Engineer: How does a nanobody grip a surface where small hydrophobic side chains lie among charged residues and loops, so that covering the greasy parts risks stripping water from polar groups? The target is a peptidase inhibitor family I36 protein from Actinomadura.

Target sequence: MTVIMAATMGAALPPGAPSVPSTSPSVPHENYGNVGDIPKCRPGHVCAAVAYDGKYHVFDFYRYGTYRLSNWRGRGALVNEQAGGAAARIYDRSGAETACVAAGTATAGADWNRAAKIKLTTVRC

Starting nanobody: QLQLVESGGGLVQAGGSMRLSCAASRNGDFPQMGWHRQAPGKQRELVAKIVFARTDYADSVKGRFTISRDNTKNTVYLQMNSLKVEDTAVYYCAAFDMPPDTAYWGQGTQVTVSS

Analyst: Every structure and binding effect here is predicted, and none is measured. Numbering runs sequentially along each chain, without an antibody scheme. The starting design, our first running best, has no reliable placement on the target.

Engineer: What does F52P/A53G/D56I do in CDR2?

Analyst: The predicted effect is negative. Neither this variant nor the start docks convincingly, so contacts cannot explain the drop.

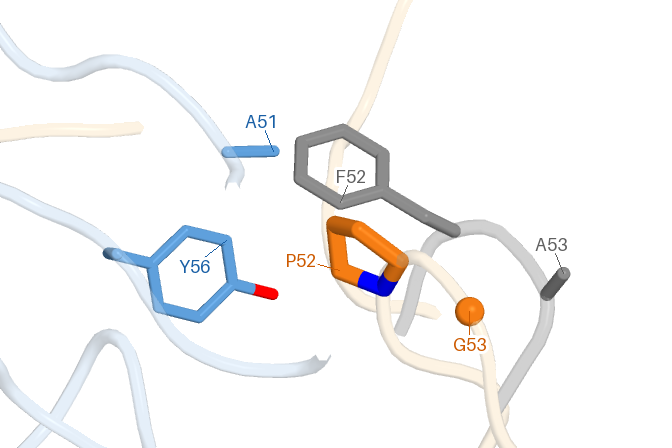
F52P and A53G near target Ala51 and Tyr56, with the old binder laid onto the new pose; old side chains are gray, new ones orange and target residues blue. In every panel, a dashed line is a polar contact in that particular model; the text follows the consensus of the predictions, so the two can differ.

Engineer: And Q32W/V51N/F52Y, across CDR1 and CDR2?

Analyst: It scores below the start, which remains the running best. Again there is no dependable interface to interpret.

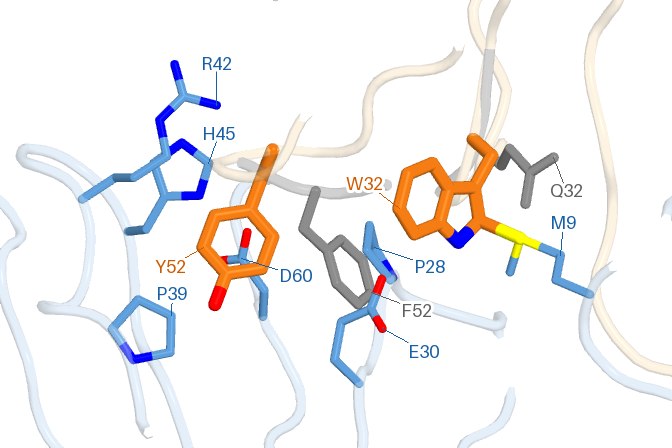
F52Y and Q32W with target residues including Pro39, Arg42 and His45, the old binder laid onto the new pose.

Engineer: What about D29S in CDR1?

Analyst: Predicted binding is essentially unchanged. Removing the charge leaves the placement unresolved, and the mutation is not kept.

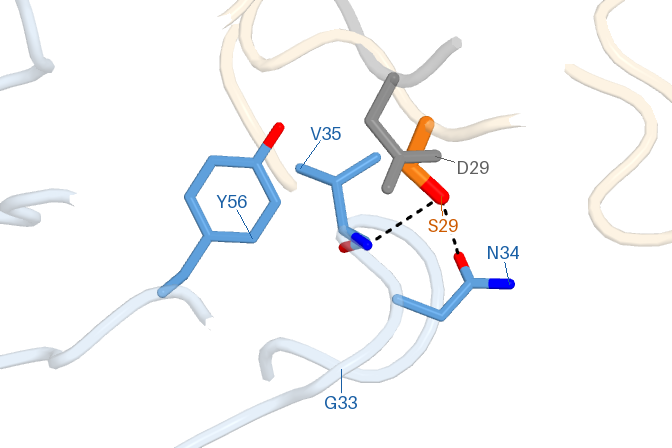
D29S beside target Gly33, Asn34, Val35 and Tyr56.

Engineer: How does R54F in CDR2 fare?

Analyst: It is predicted to bind better and becomes the running best. A credible pose appears, with binder Phe54 against target Val79, Glu81, Gly104, Thr105 and Ala106. A flat, nonpolar ring plausibly covers this patch, mostly small strand residues, better than a flexible, charged arginine.

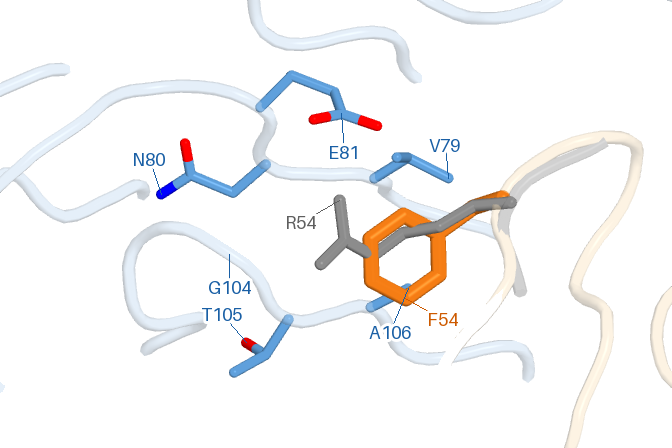
R54F among target Val79, Glu81, Gly104, Thr105 and Ala106.

Engineer: What happens with D29L/F30Y/F54Y?

Analyst: This variant scores below the running best, and its pose becomes uncertain. In the running best, binder Asp29 hydrogen-bonds to target Tyr56 and the Val35 backbone, while binder Phe30 grazes Val35. Leucine cannot make side-chain hydrogen bonds, and each tyrosine adds a hydroxyl to accommodate, but their effects cannot be separated.

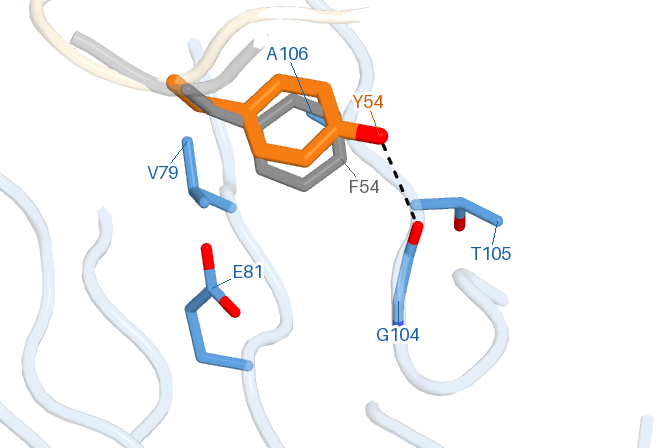
F54Y with target Val79, Glu81 and Gly104 through Ala106.

Engineer: And M98L in CDR3?

Analyst: The predicted effect is neutral. Binder Met98 lies against target Tyr56, Arg75 and Gly76; leucine keeps Arg75 and Gly76 but loses Tyr56. That apparently costs little in this design, and Met98 stays.

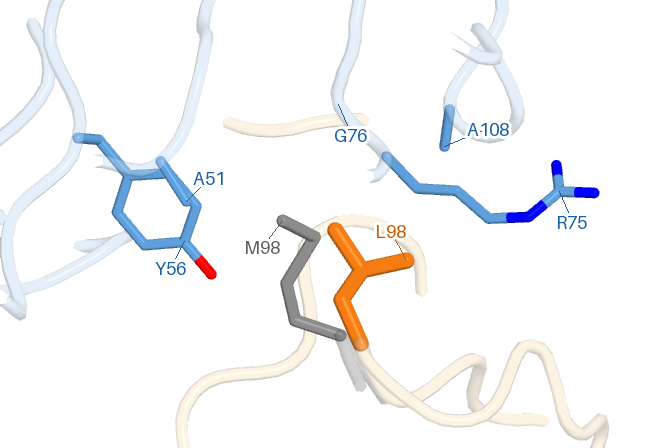
M98L near target Ala51, Tyr56, Arg75 and Gly76.

Engineer: What does F52Y do by itself?

Analyst: It is predicted to bind far worse. Binder Phe52 nestles among target Val35, Ile38, Ala49, Tyr56 and Ala77, whereas the variant has no trustworthy pose. The only addition is a hydroxyl, which suggests that this hydrophobic cluster lacks room or a hydrogen-bond partner for it.

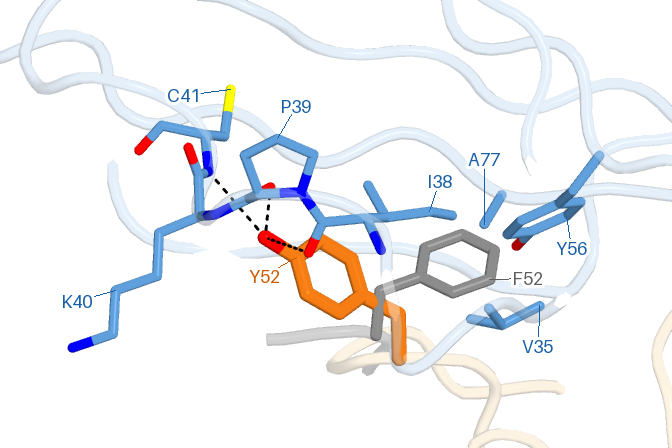
F52Y with target Val35, Ile38, Tyr56 and Ala77.

Engineer: And F52R at the same position?

Analyst: The predicted effect is strongly negative, and the docking is again unreliable. Arginine would put a charge where the phenyl ring meets nonpolar side chains, probably at a high cost in lost hydration. Phe52 stays.

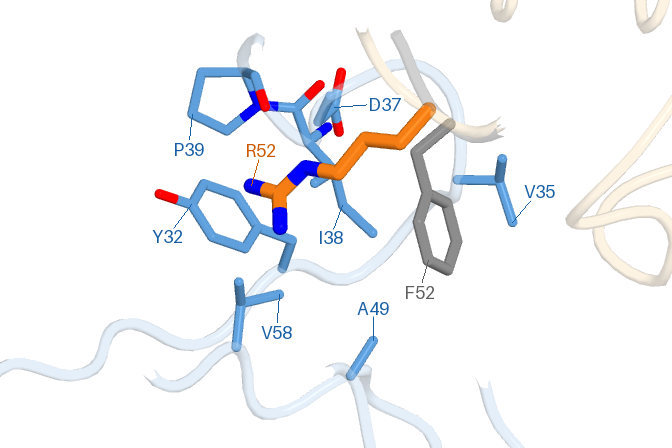
F52R laid onto the earlier design's pose, near target Val35, Ile38 and Ala49.

Engineer: How about A53G/M98T/D101S?

Analyst: It scores below the running best, with no settled pose. Before these mutations, binder Ala53 touches target Lys40, binder Met98 contacts target Tyr56, Arg75 and Gly76, and binder Asp101 forms a salt bridge with that arginine. Smaller side chains and the missing charge could each contribute.

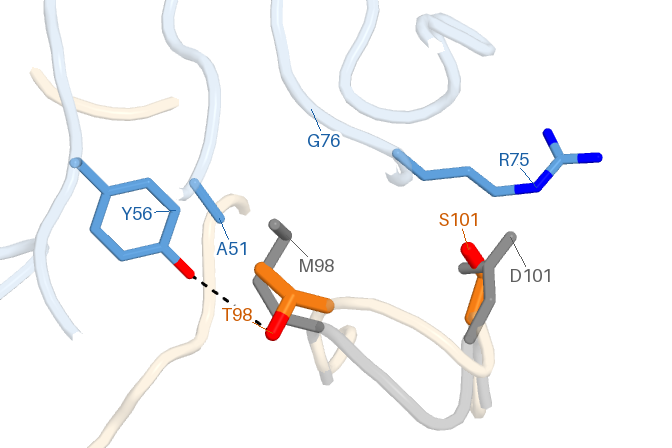
M98T and D101S with target Ala51, Tyr56, Arg75 and Gly76.

Engineer: What comes of V51W/A53D/D101W?

Analyst: Predicted binding is far worse, and the variant cannot be placed reliably. Tryptophan may crowd the spot where binder Val51 meets target Ala106, and replacing Asp101 removes its salt bridge to target Arg75. Any attraction between the new Asp53 and target Lys40 remains speculation.

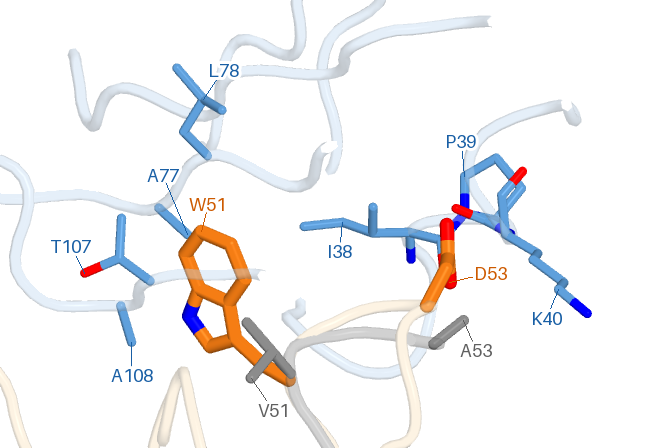
V51W and A53D laid onto the earlier design's pose, near target Lys40, Ala77, Thr107 and Ala108.

Engineer: And A53Y in CDR2?

Analyst: It scores about level with the running best, so Ala53 stays. Tyrosine keeps the contact with target Lys40, reaches Cys41, and hydrogen-bonds to the Cys41 backbone and Glu81. These bonds may merely replace ones made to water, so extra contacts need not improve a design.

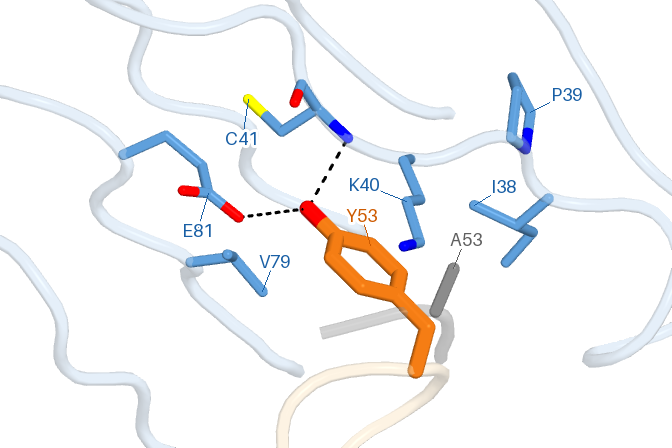
A53Y beside target Lys40, Cys41 and Glu81.

Engineer: Where does F30L/F52W/F54T land?

Analyst: It is predicted to bind worse, and no convincing pose remains. Three binder phenylalanines change together: Phe30 at the edge of target Val35, Phe52 in the cluster around target Ile38, and Phe54 over target Val79 and its neighbours. Tryptophan may be too bulky for the cluster and threonine too small to cover the patch, though neither mutation is seen alone.

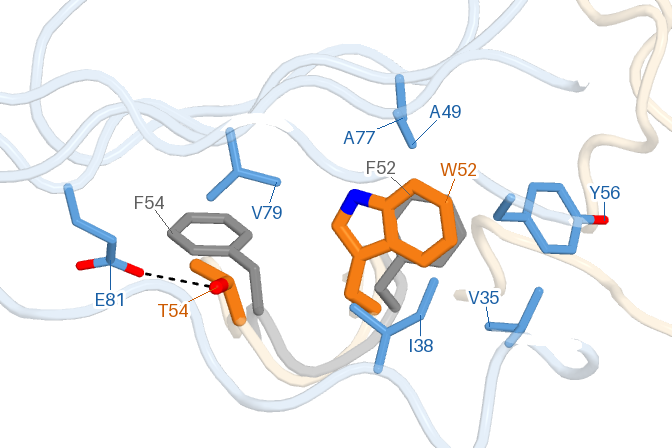
F52W and F54T with target Val35, Ile38, Tyr56, Val79 and Glu81.

Engineer: What about Q32E/P100V/A103D, in CDR1 and CDR3?

Analyst: The predicted effect is positive, and all three mutations join the running best. Binder Asp103 forms a salt bridge with target Arg75, where alanine has no lasting contact. Binder Glu32 touches target Ala108 as glutamine does, and neither residue at position 100 engages the target consistently. Binder Phe96 also gains contact with target Arg75, and Met98 with target Ala49. The charge pairing is an attractive explanation, but no variant isolates it.

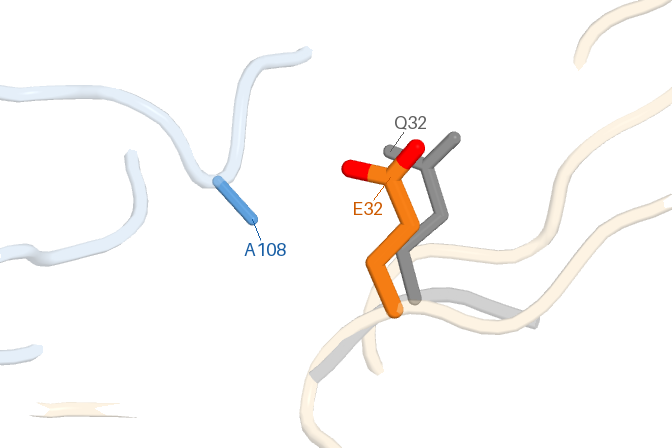
Q32E beside target Ala108.

Engineer: What does D29G do in CDR1?

Analyst: This variant is predicted to bind far better and becomes the running best. Binder Asp29 contacts target Asn34, Val35 and Tyr56 and bonds to the Val35 backbone; glycine only brushes Val35 and Tyr56. Binder Pro31 also loses target Val35, and binder Phe96 loses target Arg75. The gains come in CDR3, where the backbones of Asp97 and Thr102 now hydrogen-bond to that arginine. Removing the side chain, or making the backbone more flexible, may let the nanobody settle so that CDR3 fits better. D29S also removes the charge with no predicted benefit, although in a design lacking a clear pose.

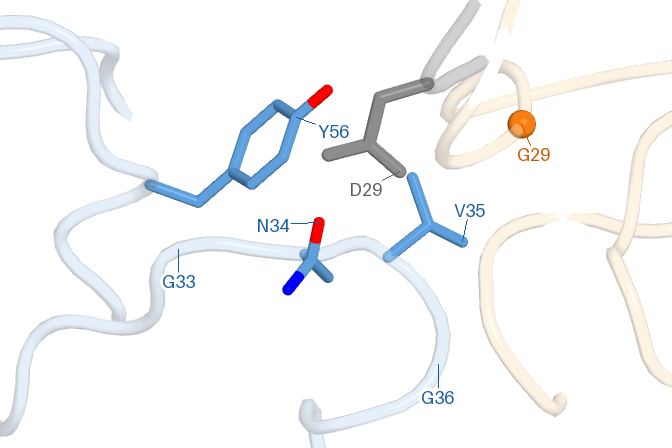
D29G near target Asn34, Val35 and Tyr56.

Engineer: And M98L on this running best?

Analyst: It scores far below. Binder Met98 now lies against target Ala49, Val50, Ala51, Tyr56 and Gly76, while leucine touches Tyr56, Arg75 and Gly76. The backbone hydrogen bonds from binder Asp97, Pro99 and Thr102 to target Arg75 disappear. The long, unbranched methionine seems to reach a strand that branched leucine cannot. It lacks those strand contacts in the earlier design, which may be why the same mutation is neutral there.

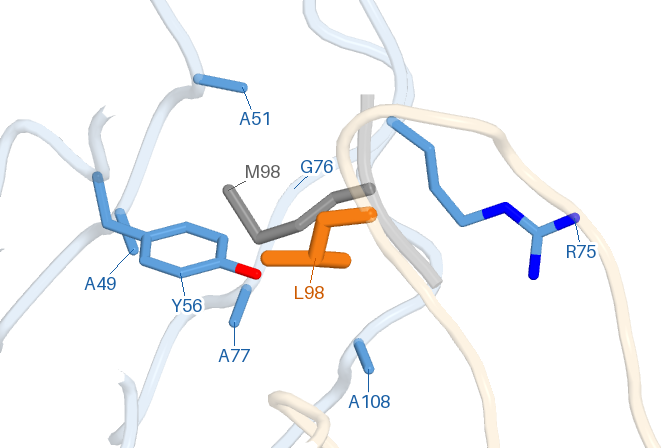
M98L with target Ala49, Ala51, Tyr56, Arg75 and Gly76.

Engineer: How does G28N/F30R/D103T fare?

Analyst: The predicted effect is strongly negative. Binder Thr103 cannot keep the salt bridge with target Arg75. In CDR1, Asn28 loses glycine's faint contact with target Asn34 and Val35, while Arg30 skims Val35, like phenylalanine, and also target Tyr56. Elsewhere, binder Pro31 leaves Tyr56, binder Asp97 loses its backbone bond to Arg75, and binder Met98 trades target Ala49 for Arg75. The missing charge pair is a plausible cause, but the CDR1 mutations may share the blame.

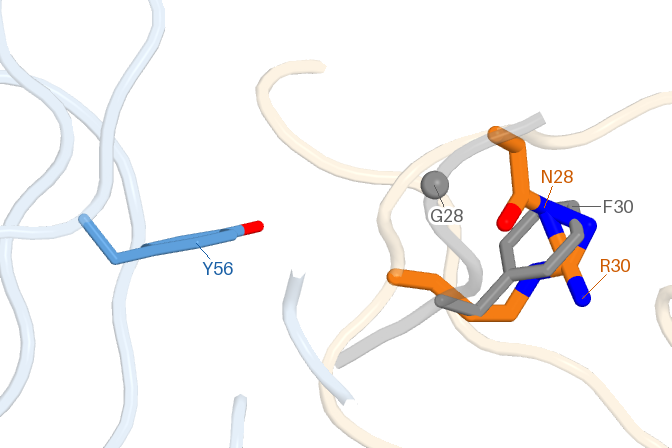
G28N and F30R near target Tyr56, with the old binder laid onto the new pose.

Engineer: What about P99Y in CDR3?

Analyst: It is predicted to bind far worse. Binder Pro99 rests on target Ala51 and shares a backbone-to-backbone hydrogen bond with target Arg75. Tyrosine keeps Ala51, adds target Gly54, Lys55 and Tyr56, and bonds to the Gly54 and Lys55 backbones. Binder Pro31 and Phe96 regain their earlier contacts too. However, binder positions 97, 99 and 102 all lose their backbone bonds to Arg75. Proline's rigid ring probably holds a loop shape worth more than the added contacts.

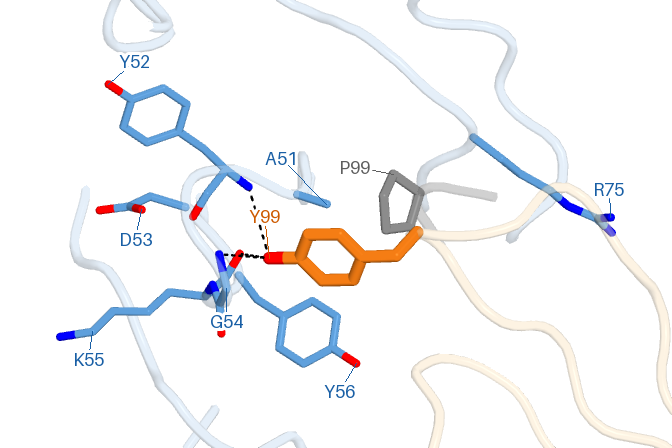
P99Y among target Ala51, Gly54, Lys55, Tyr56 and Arg75.

Engineer: And M98S?

Analyst: This variant scores far below the running best. Serine touches only target Arg75 and Gly76, giving up Ala49, Val50, Ala51 and Tyr56, and the same backbone bonds to Arg75 vanish. As with leucine, this suggests that methionine's nonpolar reach helps anchor the loop.

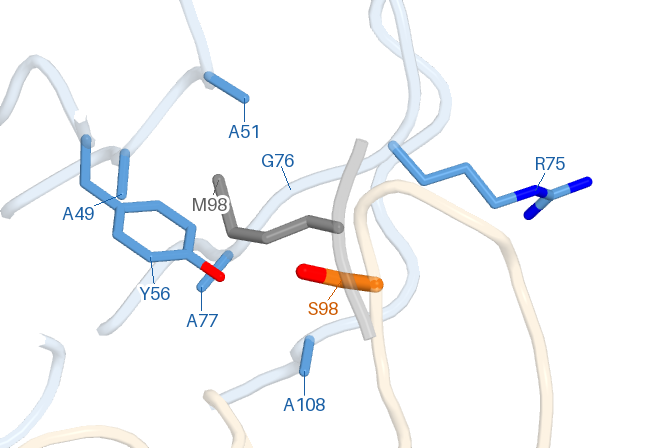
M98S with target Ala49, Ala51, Tyr56, Arg75 and Gly76.

Engineer: Which design is best overall?

Analyst: The one carrying D29G/Q32E/R54F/P100V/A103D. It is predicted to bind far better than the start, with moderate confidence in the modelled interface.

Final nanobody: QLQLVESGGGLVQAGGSMRLSCAASRNGGFPEMGWHRQAPGKQRELVAKIVFAFTDYADSVKGRFTISRDNTKNTVYLQMNSLKVEDTAVYYCAAFDMPVDTDYWGQGTQVTVSS

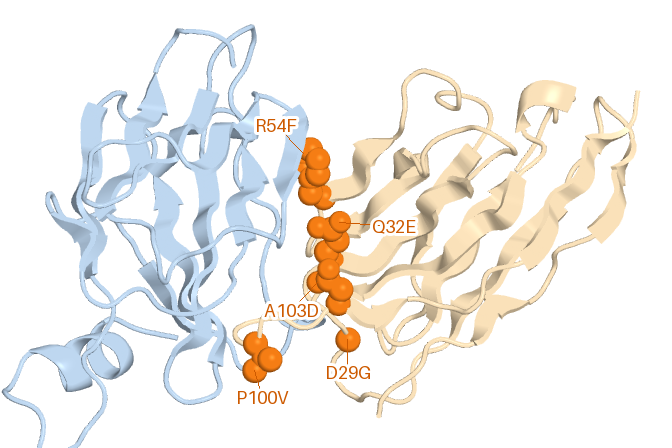
The whole final complex, with the target pale blue, the binder pale orange and side chains that differ from the start as orange spheres.

Engineer: So what does this target want from a binder?

Analyst: In CDR2, the predictions favor two plain phenyl rings: Phe52 among target Val35, Ile38, Ala49 and Ala77, and Phe54 over target Val79, Glu81 and Gly104 through Ala106. In CDR3, they favor long, nonpolar Met98 reaching target Ala49 through Ala51, with rigid Pro99 beside it. That loop holds target Arg75 through salt bridges from binder Asp101 and Asp103 and backbone bonds from positions 97, 99 and 102, though neither salt bridge is tested alone. In CDR1, they favor glycine at position 29.

Binder position 53 tolerates alanine or tyrosine. The predictions argue against a hydroxyl or positive charge at 52, arginine at 54, a shorter side chain at 98 once that loop is seated, and any new contact gained at the expense of the hydrogen bonds around target Arg75.